# Substitutions in a minibinder against a Ralstonia DUF218 protein

A tryptophan, set in a helix between a lysine and an arginine, marks this site on a DUF218 domain-containing protein from Ralstonia. An 83-residue minibinder was modelled against it. All structures and binding outcomes here came from calculation, and none was measured.

Target sequence: MAVVVGGALVCGAKAWLREEPRLAQADVIVVLGGESGQRVIGAAELYHAGVAPRVFVSGQGDCLLIERRLVMAGVPAERIGHECVSGSTMENARMTRGTLAGQQVQSAILVTSWYHTGRALAVFRKVWPEVTWGAQGVFPGDTLAKSVPIYEAGSILAEYVKRAWYAVRYRA

Starting binder: MKHYSRKESHEKLLNLYDKGMANYEENGVPFNEDLLDTFYDIMLSMTDGDEEFVNDMVDDLREEPFTLSEFQAFMGALIGAVA

Computed backbone of the complex, before any changes:
Amino acid sequence: MAVVVGGALVCGAKAWLREEPRLAQADVIVVLGGESGQRVIGAAELYHAGVAPRVFVSGQGDCLLIERRLVMAGVPAERIGHECVSGSTMENARMTRGTLAGQQVQSAILVTSWYHTGRALAVFRKVWPEVTWGAQGVFPGDTLAKSVPIYEAGSILAEYVKRAWYAVRYRA
Amino acid sequence: MKHYSRKESHEKLLNLYDKGMANYEENGVPFNEDLLDTFYDIMLSMTDGDEEFVNDMVDDLREEPFTLSEFQAFMGALIGAVA
Repeated sequence: MAVVVGGALVCGAKAWLREEPRLAQADVIVVLGGESGQRVIGAAELYHAGVAPRVFVSGQGDCLLIERRLVMAGVPAERIGHECVSGSTMENARMTRGTLAGQQVQSAILVTSWYHTGRALAVFRKVWPEVTWGAQGVFPGDTLAKSVPIYEAGSILAEYVKRAWYAVRYRA
Repeated sequence: MKHYSRKESHEKLLNLYDKGMANYEENGVPFNEDLLDTFYDIMLSMTDGDEEFVNDMVDDLREEPFTLSEFQAFMGALIGAVA
């Protein structure tokens, strides 16, 4: 007998991907690498709105491109830090803590793609629980993914699987 | 690596679910090693080749097998996503 999980769980699955606690003020904006266009715009908007006085870029690959684009968007270079070696969300959290510990960070806002915000928050809260974490999701070049079925956008399906795994095994 | 289509993923997940329920009834756990290997392949396809994540899933299941409720909830969520 195939046991089909009820329609409420399927309908709620996409809501698991997105978790964006709002913070009116934060000590730092943390931009996760992997998409350098919309994440830069989102981070720059928060900075210019006075939400945080600093921006930290985390992740290998496009770290320096993100930093350059933040400068072009008007964020002063002296307000931007980075680490360019992390290749996973867990490494992002560990390296961010390692770099920013001792710099009086009590609150921070993650900027990442909308479908990643839930897992990113779970990881950053676990690695650095002393910080109050917010998140702002952006809509990258595959922004139509919100309107497509999960299985047709590989990155969205991957995040759904990982979020479901955390929910079942770790209640996160 | 192999990328399963939506239809293939659905069929494989249903078959794995049925075999896992049968193994649970017989042995008290959903996955033996053969079923865990099948699970690995399906998860690798569905996570777009994220070997590190899938290795961690399988290692975790070797230390703490799925309870019945965990198995049904997780497999059901995935089956629903590709139905």

At the start, binder residues Phe53, Met57, Leu61, Phe66 and Phe74 surrounded the target's Trp165. Binder Asp50 formed a salt bridge with target Lys162, as did Asp60 and Glu70 with target Arg169. Each trial modified the parent sequence, meaning the best design so far, and was compared with it.

## Trial 1: F66H/G76D

F66H/G76D came out behind in the prediction. In a binder loop, Phe66 had rested against the target's Trp165 and Arg169, while Gly76 in helix 4 had no lasting contact. The variant could not be placed reliably. Histidine may be too polar for that spot, though the new aspartate could also have been responsible.

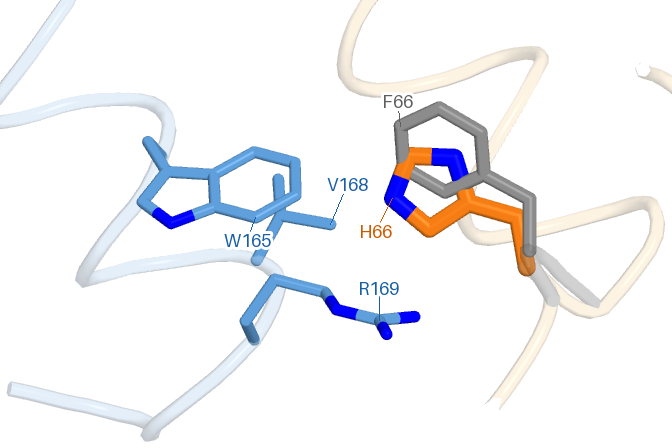
F66H laid onto the parent's pose near Trp165, Val168 and Arg169, with the old side chain gray, the new one orange and target residues blue. The close-ups each come from a single predicted structure, whose polar contacts are dashed; the discussion ignores those that don't recur across predictions.

## Trial 2: E70F/Q72G

The calculation strongly disfavored E70F/Q72G. Binder Glu70 in helix 4 had touched target Val168 and paired with Arg169; Gln72 had no steady partner. No dependable pose emerged. Phenylalanine cannot form that salt bridge, and glycine tends to loosen helices, so either could have hurt.

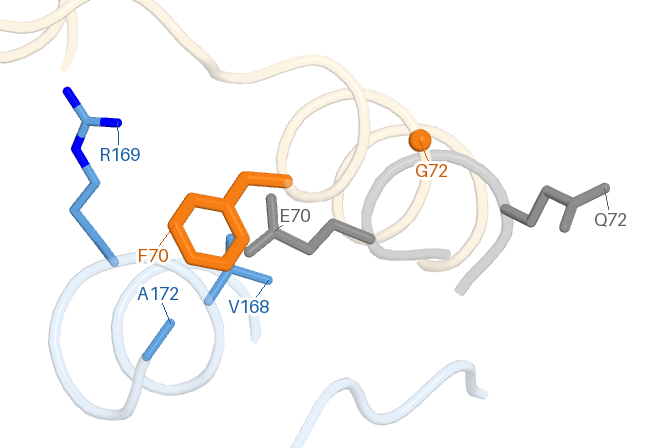
E70F/Q72G with target Val168, Arg169 and Ala172.

## Trial 3: R6V/T47Q/M57S

R6V/T47Q/M57S fell far behind in the prediction. The binder's loop residue Thr47 had lain against target Val161 and Lys162, and Met57 in helix 3 against Trp165. Arg6 in helix 1 had no regular contact. The new pose was uncertain. Small, polar serine plausibly left the tryptophan less covered, but its effect was not isolated.

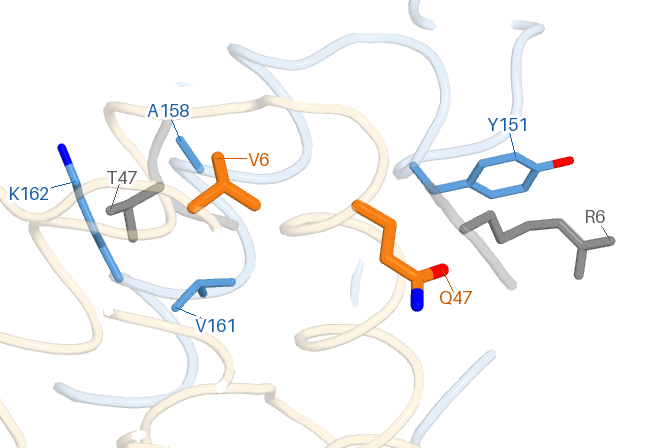
T47Q and R6V laid onto the parent's pose, with target Ala158, Val161 and Lys162.

## Trial 4: D50E/L61F

D50E/L61F was heavily disfavored by the calculation. Binder Asp50 had reached target Lys162 from a loop, and Leu61 had met Trp165 from helix 3. Both substitutions kept the chemical class while adding size. With no trustworthy pose to inspect, crowding at either position remained only a guess.

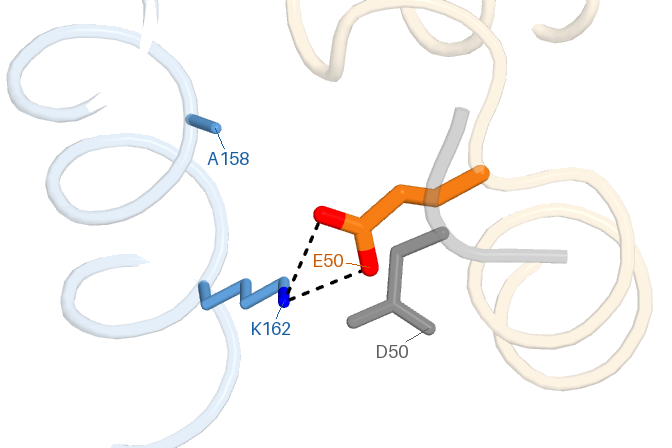
D50E beside target Ala158 and Lys162.

## Trial 5: R6F/M46Y

The prediction put R6F/M46Y behind the parent sequence. The binder's flexible loop residue Met46 had nestled against target Leu157 and Val161. A rigid ring may have fitted this aliphatic patch poorly, but the variant's placement was unsure and position 6 had changed too.

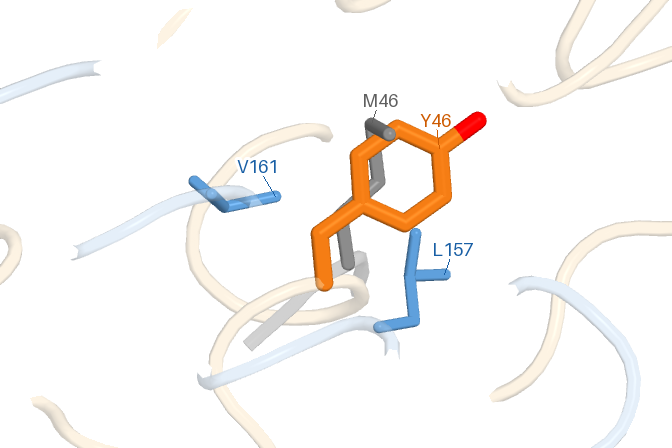
M46Y laid onto the parent's pose beside target Leu157 and Val161.

## Trial 6: M46F/F53I

M46F/F53I came out far behind in the prediction, again without a reliable pose. Binder Phe53 in helix 3 had spanned target Lys162, Trp165 and Tyr166, a reach that the shorter, branched isoleucine probably lacked. Another ring at position 46 may have added to the cost.

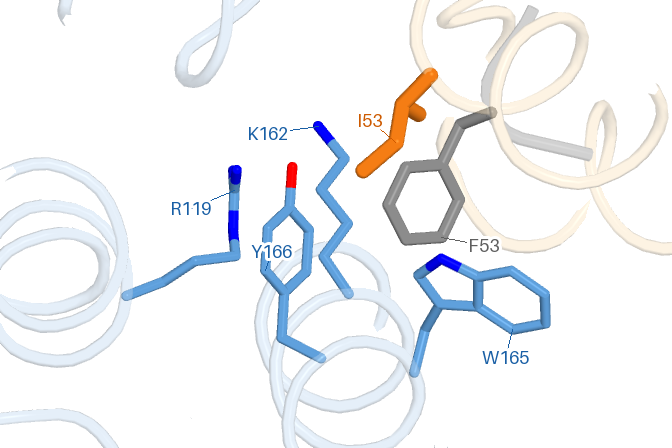
F53I among target Arg119, Lys162, Trp165 and Tyr166.

## Trial 7: T47Q

On its own, T47Q was disfavored by the calculation. Compact binder Thr47 had fitted against target Val161 and Lys162, whereas the longer glutamine gave no settled arrangement. The setback was smaller than in trial 3, suggesting that R6V, M57S or both had done additional harm there.

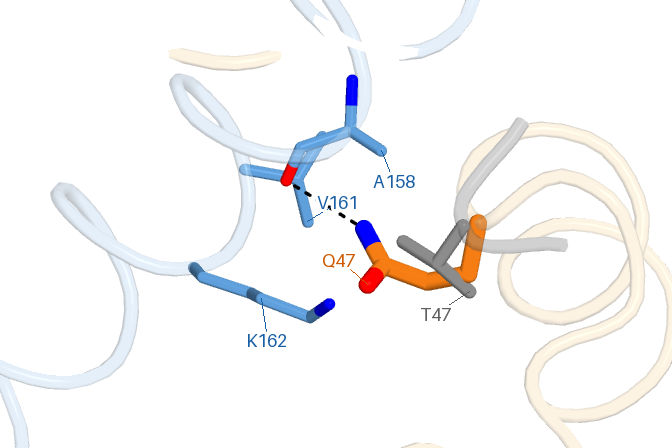
T47Q near target Ala158, Val161 and Lys162.

## Trial 8: R6Y/M46P

R6Y/M46P came out far ahead in the prediction and became the parent sequence. Binder Tyr6 gained a contact with target Ala2, while Pro46 only grazed Leu157, Ala158 and Val161. The binder shifted, bringing its Asp48 against target Gly154. Its Thr47 left Val161, and its Ala77 and Ala81 lost their contacts with target Tyr160.

Proline restricts the backbone and may have set the loop in a more suitable shape, although the tyrosine could have contributed as well.

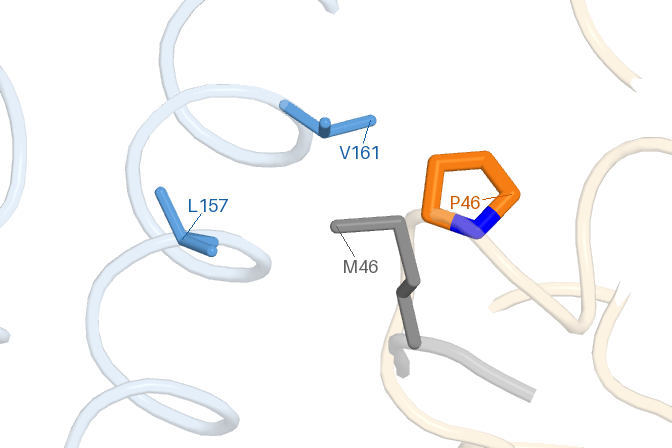
M46P beside target Leu157 and Val161.

## Trial 9: E52G/G80A

The calculation went strongly against E52G/G80A. Binder Glu52 in helix 3 had hydrogen-bonded to Gln60 and touched Gly87, both in target loops. Glycine kept only a faint contact with Gly87, and position 80 stayed unengaged. Binder Asp56 gained a hydrogen bond to target Ser88, which apparently did not compensate. Losing the glutamate seemed the likelier cause.

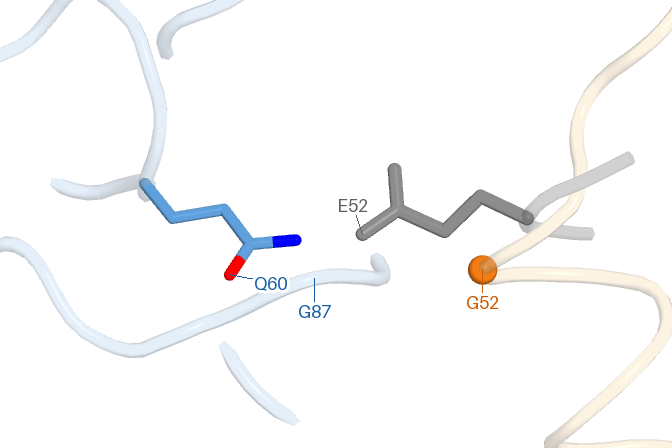
E52G with target Gln60 and Gly87.

## Trial 10: E64V

E64V landed far behind in the prediction. In the loop after helix 3, binder Glu64 had made a backbone hydrogen bond with target Arg169. The variant had no dependable pose. Branched valine may have distorted the loop, and it also removed a negative charge near the arginine.

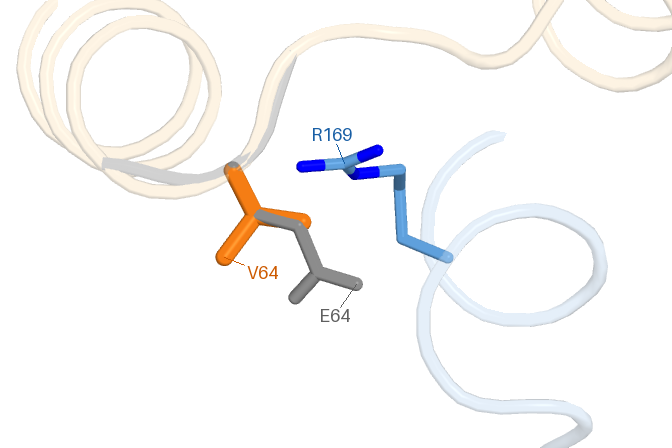
E64V laid onto the parent's pose beside target Arg169.

## Trial 11: Y6R/V58I/D59K

The calculation favored Y6R/V58I/D59K, and all three substitutions were carried forward. The restored binder Arg6 kept the contact with target Ala2, so that contact did not require tyrosine. In helix 3, Ile58 stayed unengaged like the valine before it, but Lys59 formed a new salt bridge with target Glu91. Binder Asp60 also gained a hydrogen bond to target Tyr170. Reversing the charge near a target acid offered a plausible explanation, though it was not tested alone.

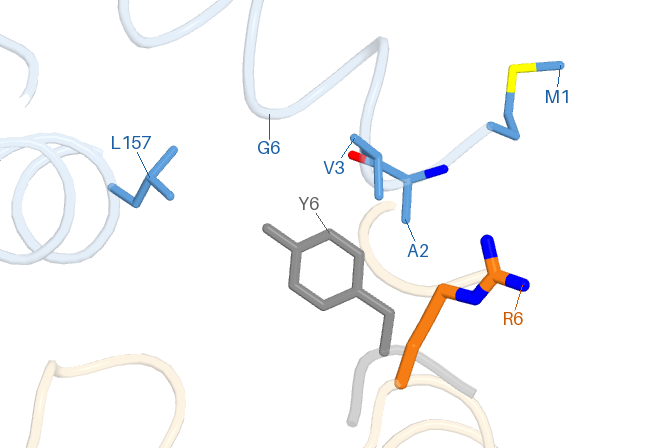
Y6R near target Met1, Ala2, Val3 and Leu157.

## Trial 12: F39D

F39D was sharply disfavored by the calculation. Binder Phe39 in helix 2 had only brushed target Trp165, and the variant could not be positioned with confidence. So light a contact hardly explained the result. The ring may have supported the binder's own hydrophobic core, where a charge would be costly.

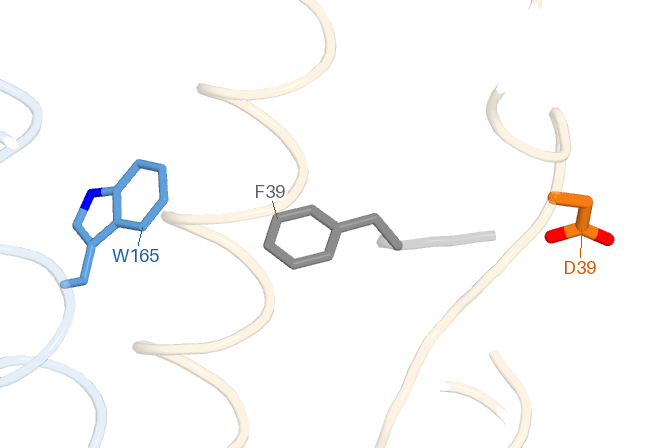
F39D laid onto the parent's pose near target Trp165.

## Trial 13: F66L

F66L came out ahead in the prediction and entered the parent sequence. By this stage, binder Phe66 touched only target Trp165, whereas leucine reached both Trp165 and Arg169. A smaller, still nonpolar side chain apparently fitted better between them, consistent with the idea that histidine had been too polar.

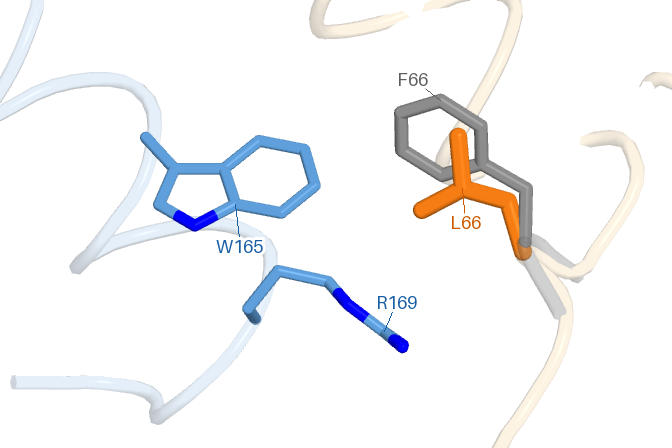
F66L with target Trp165 and Arg169.

## Trial 14: P65S

The prediction placed P65S far behind. Proline and serine in this binder loop both just skimmed target Arg169, so local contacts explained little. Farther away, binder Arg6 lost target Ala2, and binder Glu52 no longer lay against target Gly87. A more flexible loop may have let the helices move.

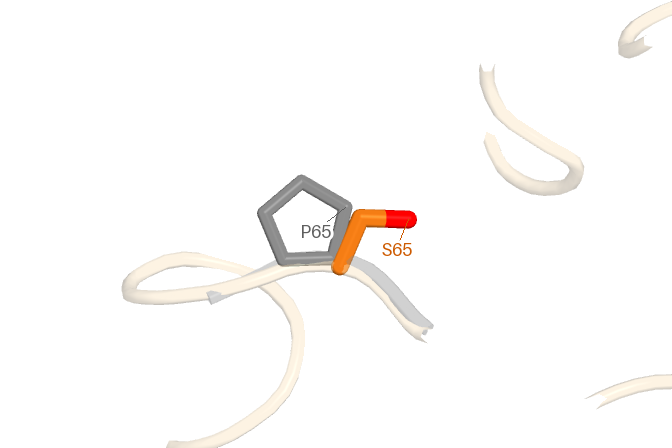
P65S with the old binder laid onto the new pose and no target residue close enough to draw.

## Trial 15: D48N/E70Y/F74V

D48N/E70Y/F74V was disfavored by the calculation. Binder Asn48 kept the loop's contact with target Gly154. In helix 4, Tyr70 traded the Arg169 salt bridge and Val168 contact for hydrogen bonds and packing with Arg169. Phe74 had covered target Ala164, Trp165 and Val168, but valine reached only Trp165.

Binder Asp60 and Ala81 gained contacts with Trp165 and Val161, respectively, while the Arg6–Ala2, Asp60–Tyr170 and Leu66–Trp165 contacts disappeared. The new interactions probably could not replace the lost charge pairing and nonpolar coverage.

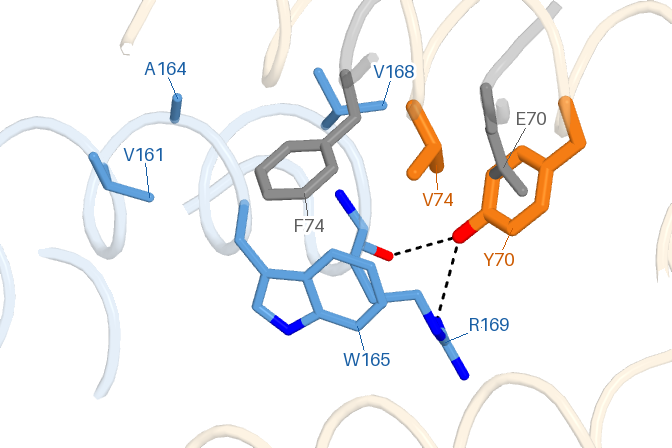
F74V and E70Y with target Ala164, Trp165, Val168 and Arg169.

## Trial 16: D50Y

D50Y finished far behind in the prediction, with no reliable pose. Bulky, neutral tyrosine could not reproduce the salt bridge from binder Asp50 to target Lys162. Together with trial 4, this suggested that a short acid suited the position.

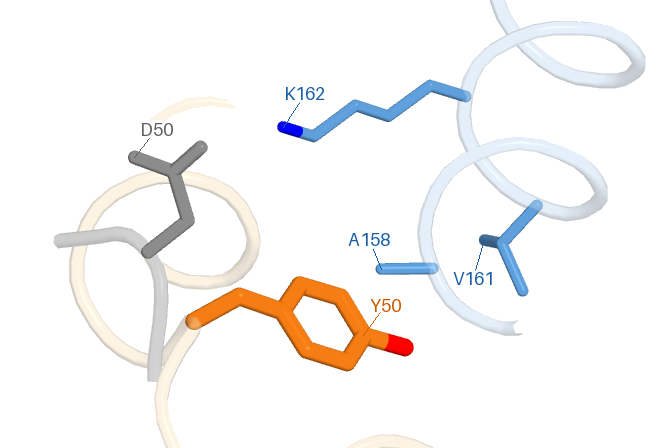
D50Y near target Ala158, Val161 and Lys162.

## What the target wants from a binder

The best design came from trial 13. It carried M46P/V58I/D59K/F66L and came out far ahead of the start in the prediction, with a confidently modelled interface.

Final binder: MKHYSRKESHEKLLNLYDKGMANYEENGVPFNEDLLDTFYDIMLSPTDGDEEFVNDMIKDLREEPLTLSEFQAFMGALIGAVA

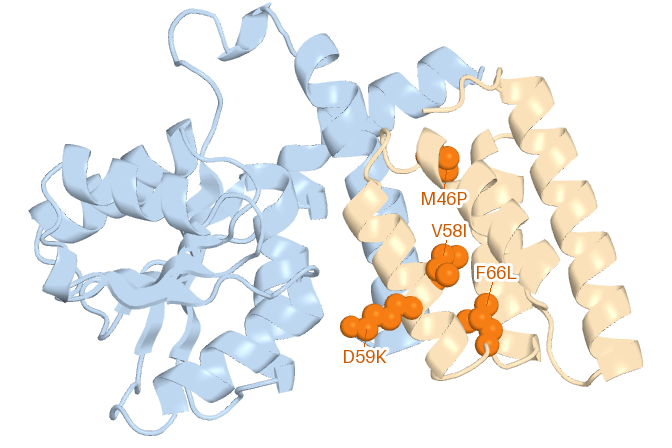
The final complex, with the target pale blue, the binder pale orange and side chains differing from the start as orange spheres.

The predictions favored a nonpolar shell around target Trp165, made of binder Phe53, Met57, Leu61, Leu66 and Phe74, with leucine preferred to phenylalanine at 66. Around it, they favored complementary polar groups: binder Asp50 for target Lys162, Asp60 and Glu70 for Arg169, Glu52 for Gln60, and probably Lys59 for Glu91. Loop shape also appeared to matter, with Pro46, Thr47, Glu64 and Pro65 in the best design.

The calculations disfavored variants that removed the acids at binder positions 50, 52, 64 or 70, shrank Phe53 or Phe74, or put a ring like phenylalanine or tyrosine at 46, though many of these changes came in combinations. They also warned against treating Phe39 and Pro65 as free to change merely because they made little contact with the target.